The target was a DUF3617 family protein from Pseudoduganella.

Target sequence: MLKCLLGAALTLAAMNASACTFSWHTYGENAIRNKLDDKIGAHVPDLYCKKFNKNHQIVIQFNAYTLNNMCVGHAIASIRKRGTETLQVNTRNAVVTDTNCRTSGGANELAAQASLNALDDLMSELDSWKVK

Starting nanobody, numbered sequentially along the chain: QVQLQESGGGLVQAGGSLRLSCAVSGSGFSIHEMDWYRQAPGKQRELVASLFIDGSTNYADSVKGRFTITRDNAKNTVYLQMNSLKPEDTAVYYCHAQVGGPGGRGAGDEYWGQGTQVTVSS

Predicted complex (target, then binder):
């Protein structure tokens, strides 16, 4: 309960009218990207838009697959300079697995979750990025 | 869907000026950023100028003071005014748009024009 109150105070500050529309690009199936469209904004802090968004683009690469009765979602989150295909050094990846999953739709959910996890890890080190 | 159509490219003498236009069409989208990129032969495509929804701009160091990005909201058109052109400005110029995510946060789709050639002779 007390942690929720501190979180509410932080979310109140984040609810100030600050526009943070960032550039992003994905590699992978559109079905997975579609699961991220409404969620990704909450995982990119305003500081990214302040310091990096005008010259950089977020890139997320994701894969989903099934192996017998196991589903795997894998994602890599990074940034790159806008207008280039070259990724920057600060990349993060995540894998999410489910041994009770048998469908491509389930695997796609794991890939979406892996994408958000990788992005959270990337953004958690924003202040220590060497990239200008 | 958003569609972008560039015009205004051509051949110009060094020291001259050109104005590129990017007509924006489509339905139901809020454009959060408009950009101009350029690509010279054998080089990577580079960002030239950006106009953000809050009215702020950004320019590559190589074009600051010479190029100006503007928007005419009534015509849904973005312009790149290019003054004091140099042979190094020779490239294909591309218009680029970023539509906004829900509630003005996050990312939407990006769109590219077909490109227009600018050639600056010495």
């Amino acid at each position: 309960m007390l942690k929720c109150l501190l979180g509410a105070a932080l979310t109140l500050a984040a609810m100030n009218a600050s526009a943070c529309t960032f550039s992003w690009h994905t590699y992978g199936e559109n079905a997975i990207r579609n699961k991220l469209d409404d969620k990704i904004g909450a995982h990119v802090p305003d500081l990214y838009c302040k310091k990096f968004n005008k010259n950089h683009q977020i890139v997320i690469q994701f894969n989903a697959y099934t192996l017998n009765n196991m589903c795997v979602g894998h994602a890599i989150a990074s940034i790159r300079k806008r207008g280039t295909e070259t990724l920057q050094v600060n990349t993060r990846n995540a894998v999410v697995t489910d041994t009770n999953c048998r469908t491509s739709g389930g695997a796609n959910e794991l890939a979406a979750q892996a994408s958000l996890n990788a992005l959270d890890d990337l953004m958690s080190e924003l202040d220590s990025w060497k990239v200008k | 869907q958003v569609q972008l159509q560039e015009s205004g490219g051509g051949l110009v003498q060094a020291g001259g000026s050109l104005r590129l236009s990017c007509a924006v069409s489509g339905s139901g989208f809020s454009i959060h950023e408009m950009d101009w990129y350029r690509q010279a032969p054998g080089k990577q495509r580079e960002l030239v100028a950006s106009l953000f929804i809050d009215g702020s701009t950004n320019y590559a160091d190589s074009v600051k003071g010479r190029f100006t990005i503007t928007r005419d909201n009534a015509k849904n058109t973005v312009y790149l005014q290019m003054n004091s052109l140099k042979p190094e400005d020779t490239a294909v110029y591309y218009c680029h748009a970023q539509v906004g995510g829900p509630g003005g946060r996050g990312a939407g789709d990006e769109y590219w024009g077909q490109g227009t050639q600018v050639t600056v002779s010495s």

All structures and binding effects described here were computed, and none were measured.

The first variant carried G104S in CDR3. The starting design had no reliable pose, so Gly104 had no known contacts. The mutation probably left the binder holding the target more tightly, and it was kept. Ser104 only grazed the target's Asp37, which explained little, though replacing a glycine may have steadied the loop.

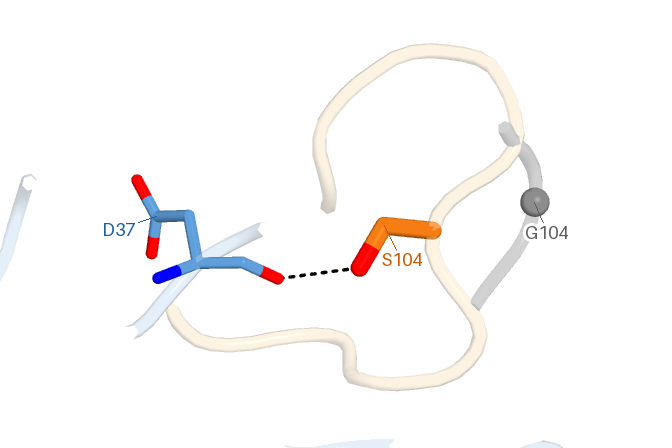
G104S near the target's Asp37, with the old binder laid onto the new pose, the old side chain gray, the new one orange and target residues blue. Each close-up shows one of several predicted models, with close polar atoms joined by dashes; the text follows the consensus of the predictions, so the two can differ.

Q98Y replaced a CDR3 glutamine that lay against the target's Ser23 and hydrogen-bonded to it. The binder bearing it was predicted to underperform the best design so far. No dependable pose emerged, so the cause was unclear; with these neighbours, the ring may not have made up for the glutamine's bond.

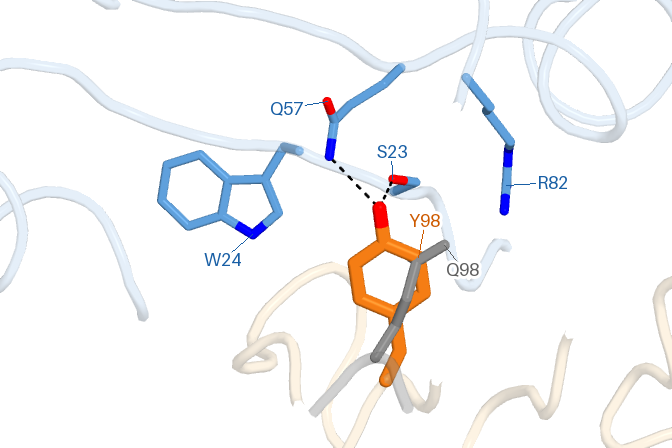
Q98Y with the target's Ser23, Trp24, Gln57 and Arg82.

E110Y changed a CDR3 glutamate that hydrogen-bonded to His25 and Gln57 on the target's strands. This mutation was classed as strongly affinity-reducing in the prediction. The variant could not be placed with confidence, perhaps because a bulky ring could not reproduce the bonding of a slimmer, flexible side chain.

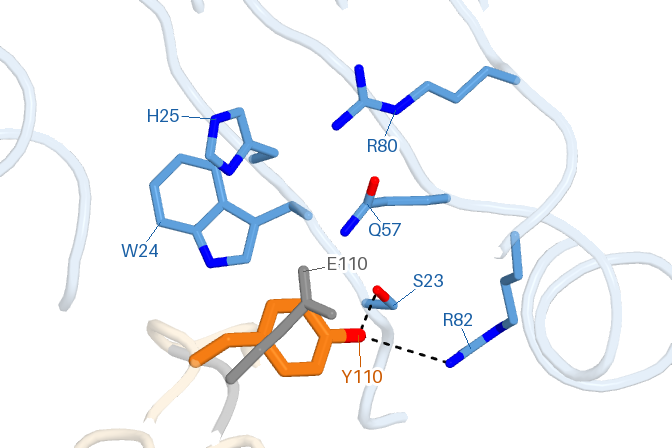
E110Y with the target's Ser23, Trp24, His25, Gln57, Arg80 and Arg82.

The next variant combined G26Y, F29M and D35R in CDR1 with D54T in CDR2. Asp35 brushed the target's Arg82, while the others had no lasting contact. Its predicted affinity came out far behind the best design so far, and its pose was uncertain. Arg35 may have been repelled by the target's Arg82, but no mutation could be singled out.

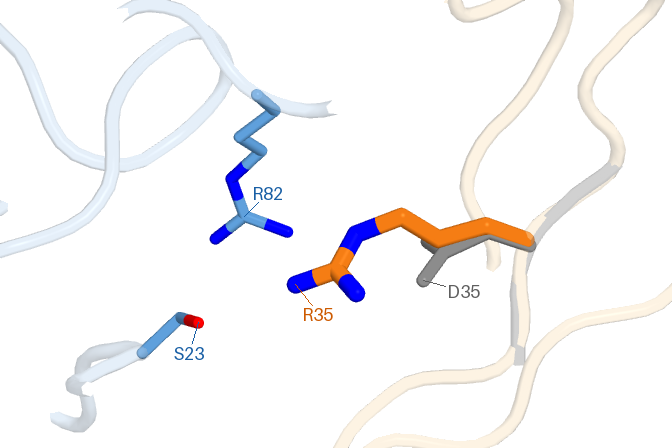
D35R laid onto the earlier design's pose, with the target's Ser23 and Arg82.

H32Y enlarged a CDR1 histidine that lightly touched the target's Thr21. It likely made the binder much looser than the best design so far. No reliable pose remained, and so slight an original contact did not explain the size of the drop.

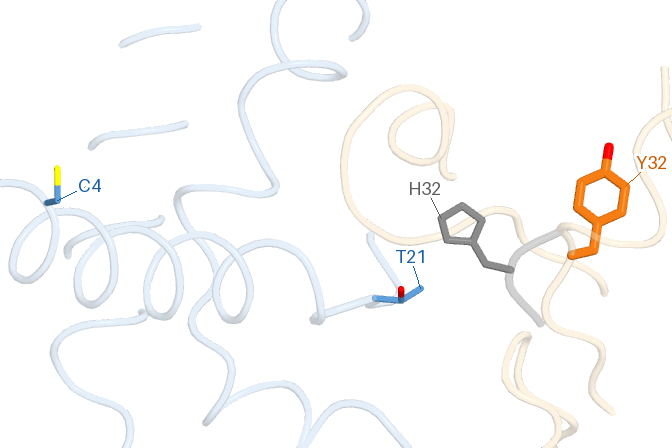
H32Y with the target's Cys4 and Thr21.

G108D added a side chain to a CDR3 glycine whose backbone hydrogen-bonded to the target's Arg33. It probably left the binder holding the target less tightly, and the model settled on no clear pose. Although aspartate might have paired with that arginine, the loop may have needed glycine's small size or backbone freedom.

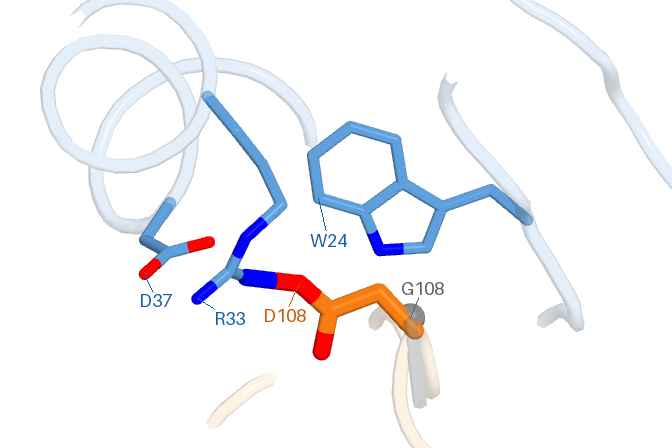
G108D with the target's Trp24, Arg33 and Asp37.

G101R changed another CDR3 glycine, one with no persistent target contact. The binder bearing it was predicted to outperform the best design so far and took its place. Arg101 lay against Asp37 on a target helix and formed a salt bridge with it, while the binder's Asn58 gained a hydrogen bond to the backbone of the target's Lys54. A long, positive side chain reaching an acidic patch was the likely benefit.

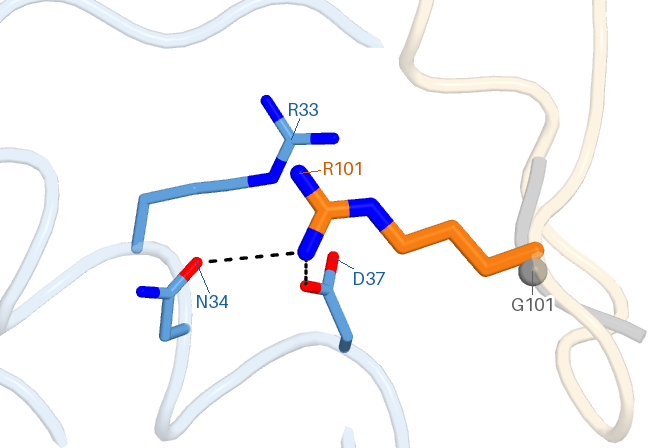
G101R with the target's Arg33, Asn34 and Asp37.

I31V shortened a CDR1 residue that made no consistent contact. The prediction classed it as about affinity-neutral, and it was not kept. The pose shifted, but Val31 also stayed clear of the target, which probably explained why losing a methyl group mattered little.

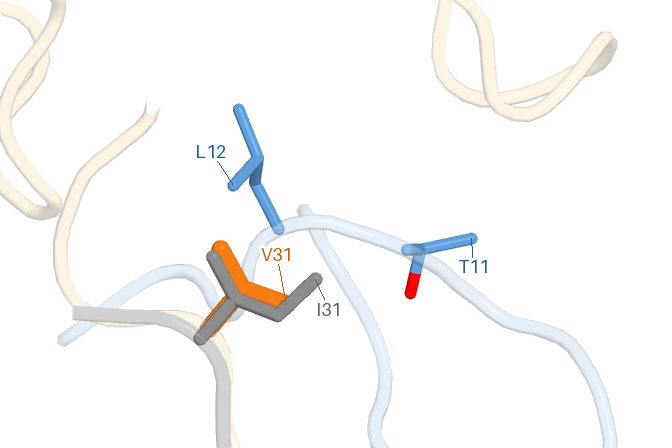
I31V with the target's Thr11 and Leu12, the old binder laid onto the new pose.

N58T in CDR2 came with G106L, G108D and D109L in CDR3. Asn58 rested on the target's Lys54 and hydrogen-bonded to its backbone and to Asn55. Gly106 skimmed the target's Phe22 and Trp24, while Gly108 bonded through its backbone to the target's Arg33 and Asp109 formed a salt bridge with it. The variant's computed affinity fell far behind the best design so far. It had no trustworthy pose. Leucine could not keep the salt bridge, and G108D had already been unfavorable alone, but each mutation's share was unknown.

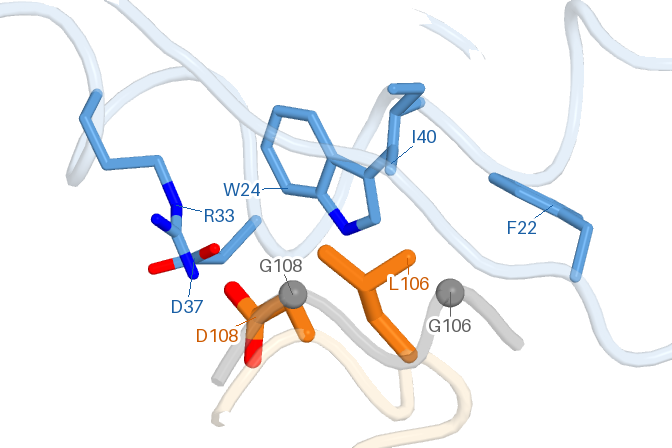
G106L and G108D laid onto the earlier design's pose, with the target's Phe22, Trp24, Arg33, Asp37 and Ile40.

Another variant joined S30N and M34V in CDR1, I53L in CDR2 and E110Q in CDR3. Of the old residues, only Glu110 engaged the target steadily, hydrogen-bonding to His25 and Gln57. The set likely made a tighter binder, and all four were carried forward. Gln110 kept the bond to the target's His25 and traded Gln57 for the backbone of Trp24, plausibly because an amide can donate hydrogen bonds as well as accept them. Leu53 grazed the target's Ala17, and Asn30 and Val34 made no regular contact. The gain could be credited only to the group.

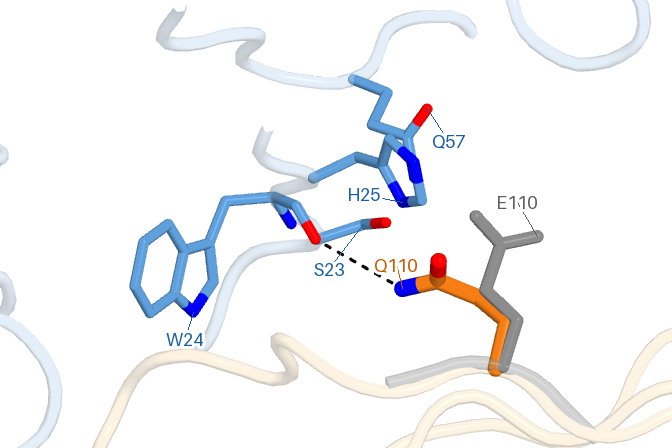
E110Q with the target's Ser23, Trp24, His25 and Gln57, the old binder laid onto the new pose.

G26P and F29Y in CDR1 were tried with R101G and D109K in CDR3. Gly26 and Phe29 stood clear of the target. Arg101 hydrogen-bonded to the target's Asn34 and paired with Asp37, and Asp109 paired with Arg33. These mutations probably left the binder holding the target far less tightly. In a different pose, Lys109 rested on the target's Asp37, and the other new residues had no stable contact. Losing both salt bridges was a plausible cause, though it was not isolated.

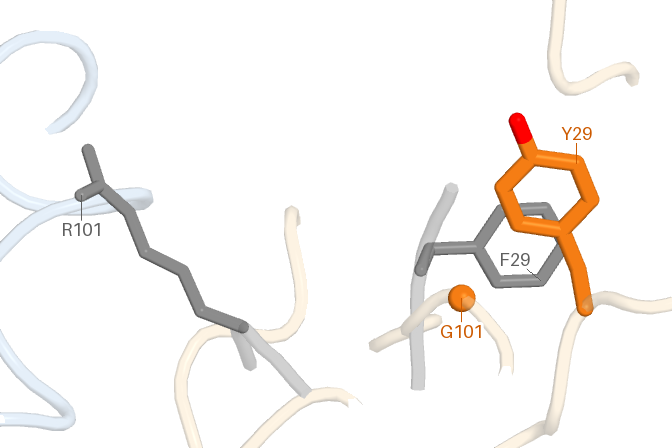
R101G and F29Y, with the old binder laid onto the new pose and no target residue close enough to be drawn.

N30H, E33D and D35E in CDR1 were combined with F52D in CDR2. Asn30 had no lasting contact, Glu33 formed a salt bridge with the target's Arg82, Asp35 brushed that arginine, and Phe52 leaned on the target's Lys54. The binder bearing them was predicted to underperform the best design so far by a wide margin. Its pose was unresolved. The shorter Asp33 may have fallen short of the arginine, or Asp52 may have removed useful hydrophobic packing.

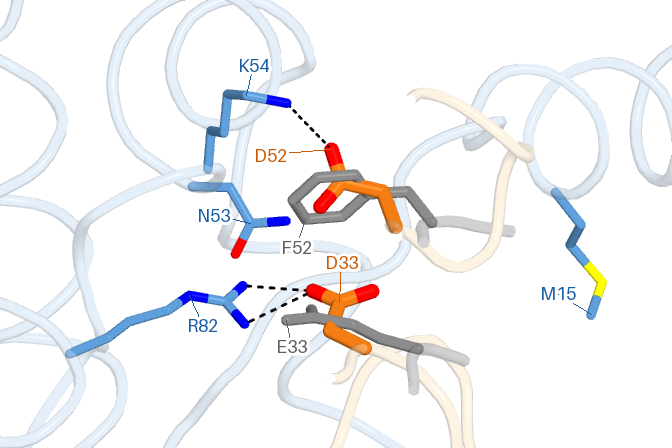
E33D and F52D with the target's Met15, Asn53, Lys54 and Arg82.

N30T and H32Y in CDR1 came with F52L in CDR2 and Q98Y in CDR3. Asn30 was away from the target, His32 now rested on its Thr21, Phe52 lay against its Lys54, and Gln98 hydrogen-bonded to its Ser23. The combination was classed as affinity-enhancing in the prediction and became the best design so far.

The pose shifted. Tyr98 spread across the target's Ser23, Trp24, His25 and Gln57, hydrogen-bonding to the last two. Tyr32 stayed on the target's Thr21, Leu52 packed against its Asn53 and Arg82, and Thr30 made no steady contact. The binder's Glu33 gained packing and a hydrogen bond with the target's Ser23, and Leu47 replaced Tyr37 against the target's Gly83. Asn58 lost its packing on the target's Lys54, and Arg101 its bond to Asn34. Both tyrosines had been unfavorable alone in an earlier design, so their fit probably depended on the surrounding mutations and the shifted pose.

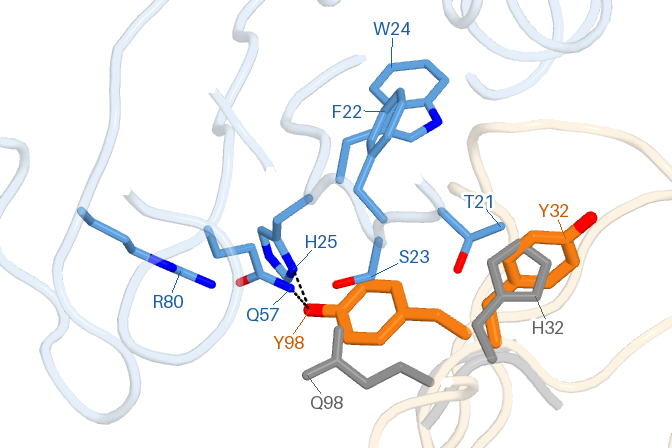
Q98Y and H32Y with the target's Thr21, Phe22, Ser23, Trp24, His25, Gln57 and Arg80.

S56T in CDR2 accompanied A107T, G108D and D109Q in CDR3. Ser56 grazed the target's Lys54, and Ala107 made backbone-to-backbone hydrogen bonds with its Phe22 and Trp24. Gly108 skimmed the target's Trp24, Thr26 and Arg33, and Asp109 lay against that arginine in a salt bridge. The variant's modelled affinity came out far behind the best design so far. No credible pose was found. Larger side chains may have disturbed the backbone pairing, and neutral Gln109 could not form the salt bridge.

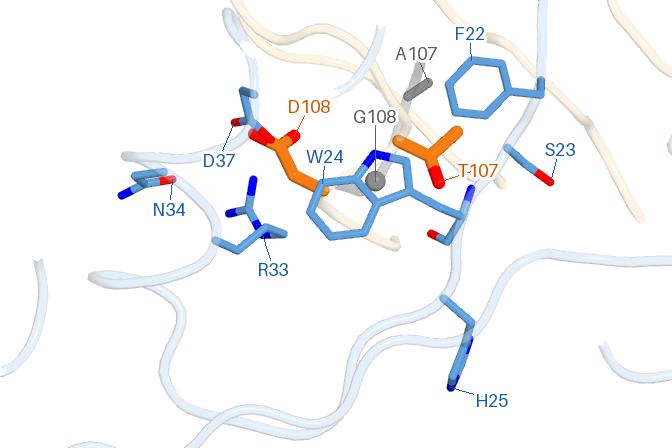
A107T and G108D laid onto the earlier design's pose, with the target's Phe22, Ser23, Trp24, His25, Arg33, Asn34 and Asp37.

S56Q in CDR2 was tried with G106I, A107F and G108E in CDR3. Ser56 lightly touched the target's Lys54, Gly106 and Ala107 ran along its Phe22 and Trp24, and Gly108 passed its Trp24, Thr26 and Arg33. The set likely made a far looser binder than the best design so far, again with no dependable pose. Asp109 was intact this time, which suggested that crowding this close-fitting stretch could be costly in itself, although S56Q was not ruled out.

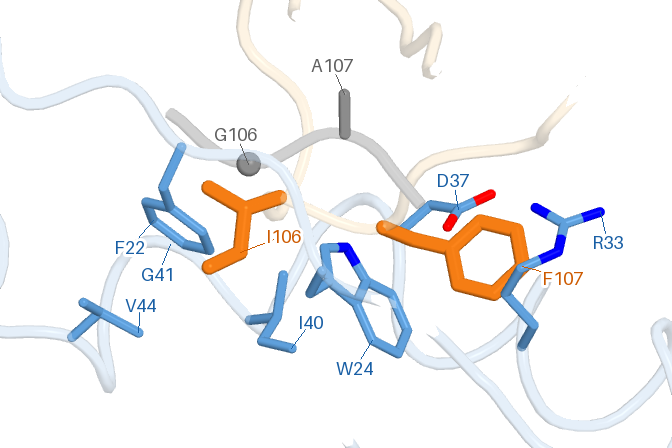
A107F and G106I laid onto the earlier design's pose, with the target's Phe22, Trp24, Arg33, Asp37, Ile40, Gly41 and Val44.

The best design overall carried S30T, H32Y, M34V, F52L, I53L, Q98Y, G101R, G104S and E110Q. It was predicted to bind far better than the start, with moderate confidence in its interface.

Final sequence: QVQLQESGGGLVQAGGSLRLSCAVSGSGFTIYEVDWYRQAPGKQRELVASLLLDGSTNYADSVKGRFTITRDNAKNTVYLQMNSLKPEDTAVYYCHAYVGRPGSRGAGDQYWGQGTQVTVSS

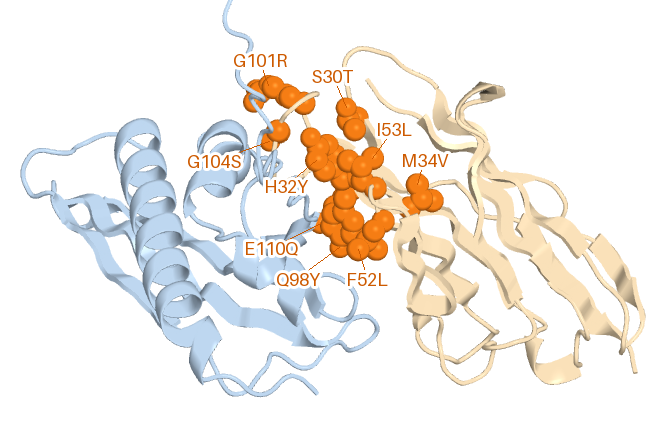
The final complex, with the target pale blue, the binder pale orange and side chains that differ from the start as orange spheres.

For this target, the predictions favored a CDR3 lying closely along Phe22 to His25. The binder's Arg105 and Ala107 supplied backbone pairing, with small residues at 106 to 108. A slim polar side chain at 110 bonded to the target's His25, and Tyr98 covered the same strand and Gln57.

The predictions also favored complementary charges. The binder's Arg101 paired with the target's Asp38 in the final model, and with Asp37 earlier. Arg105 paired with the target's Asp46 and bonded to the backbone of Gly41 and Val44, while acidic Asp109 and Glu33 met the target's Arg33 and Arg82, respectively. Around these, Tyr32 and Leu53 packed on the target's Thr21, framework Leu47 and Leu52 packed around its Arg82, and Thr57 and Asn58 hydrogen-bonded to the loop holding its Lys54 and Asn55.

The predictions disfavored aspartate at binder position 108 and tyrosine at 110. On the weaker evidence of combined mutations, they also argued against bulk at 106 and 107 and against disturbing the salt bridges. Tyrosines at 32 and 98 were favored only in combination with other changes.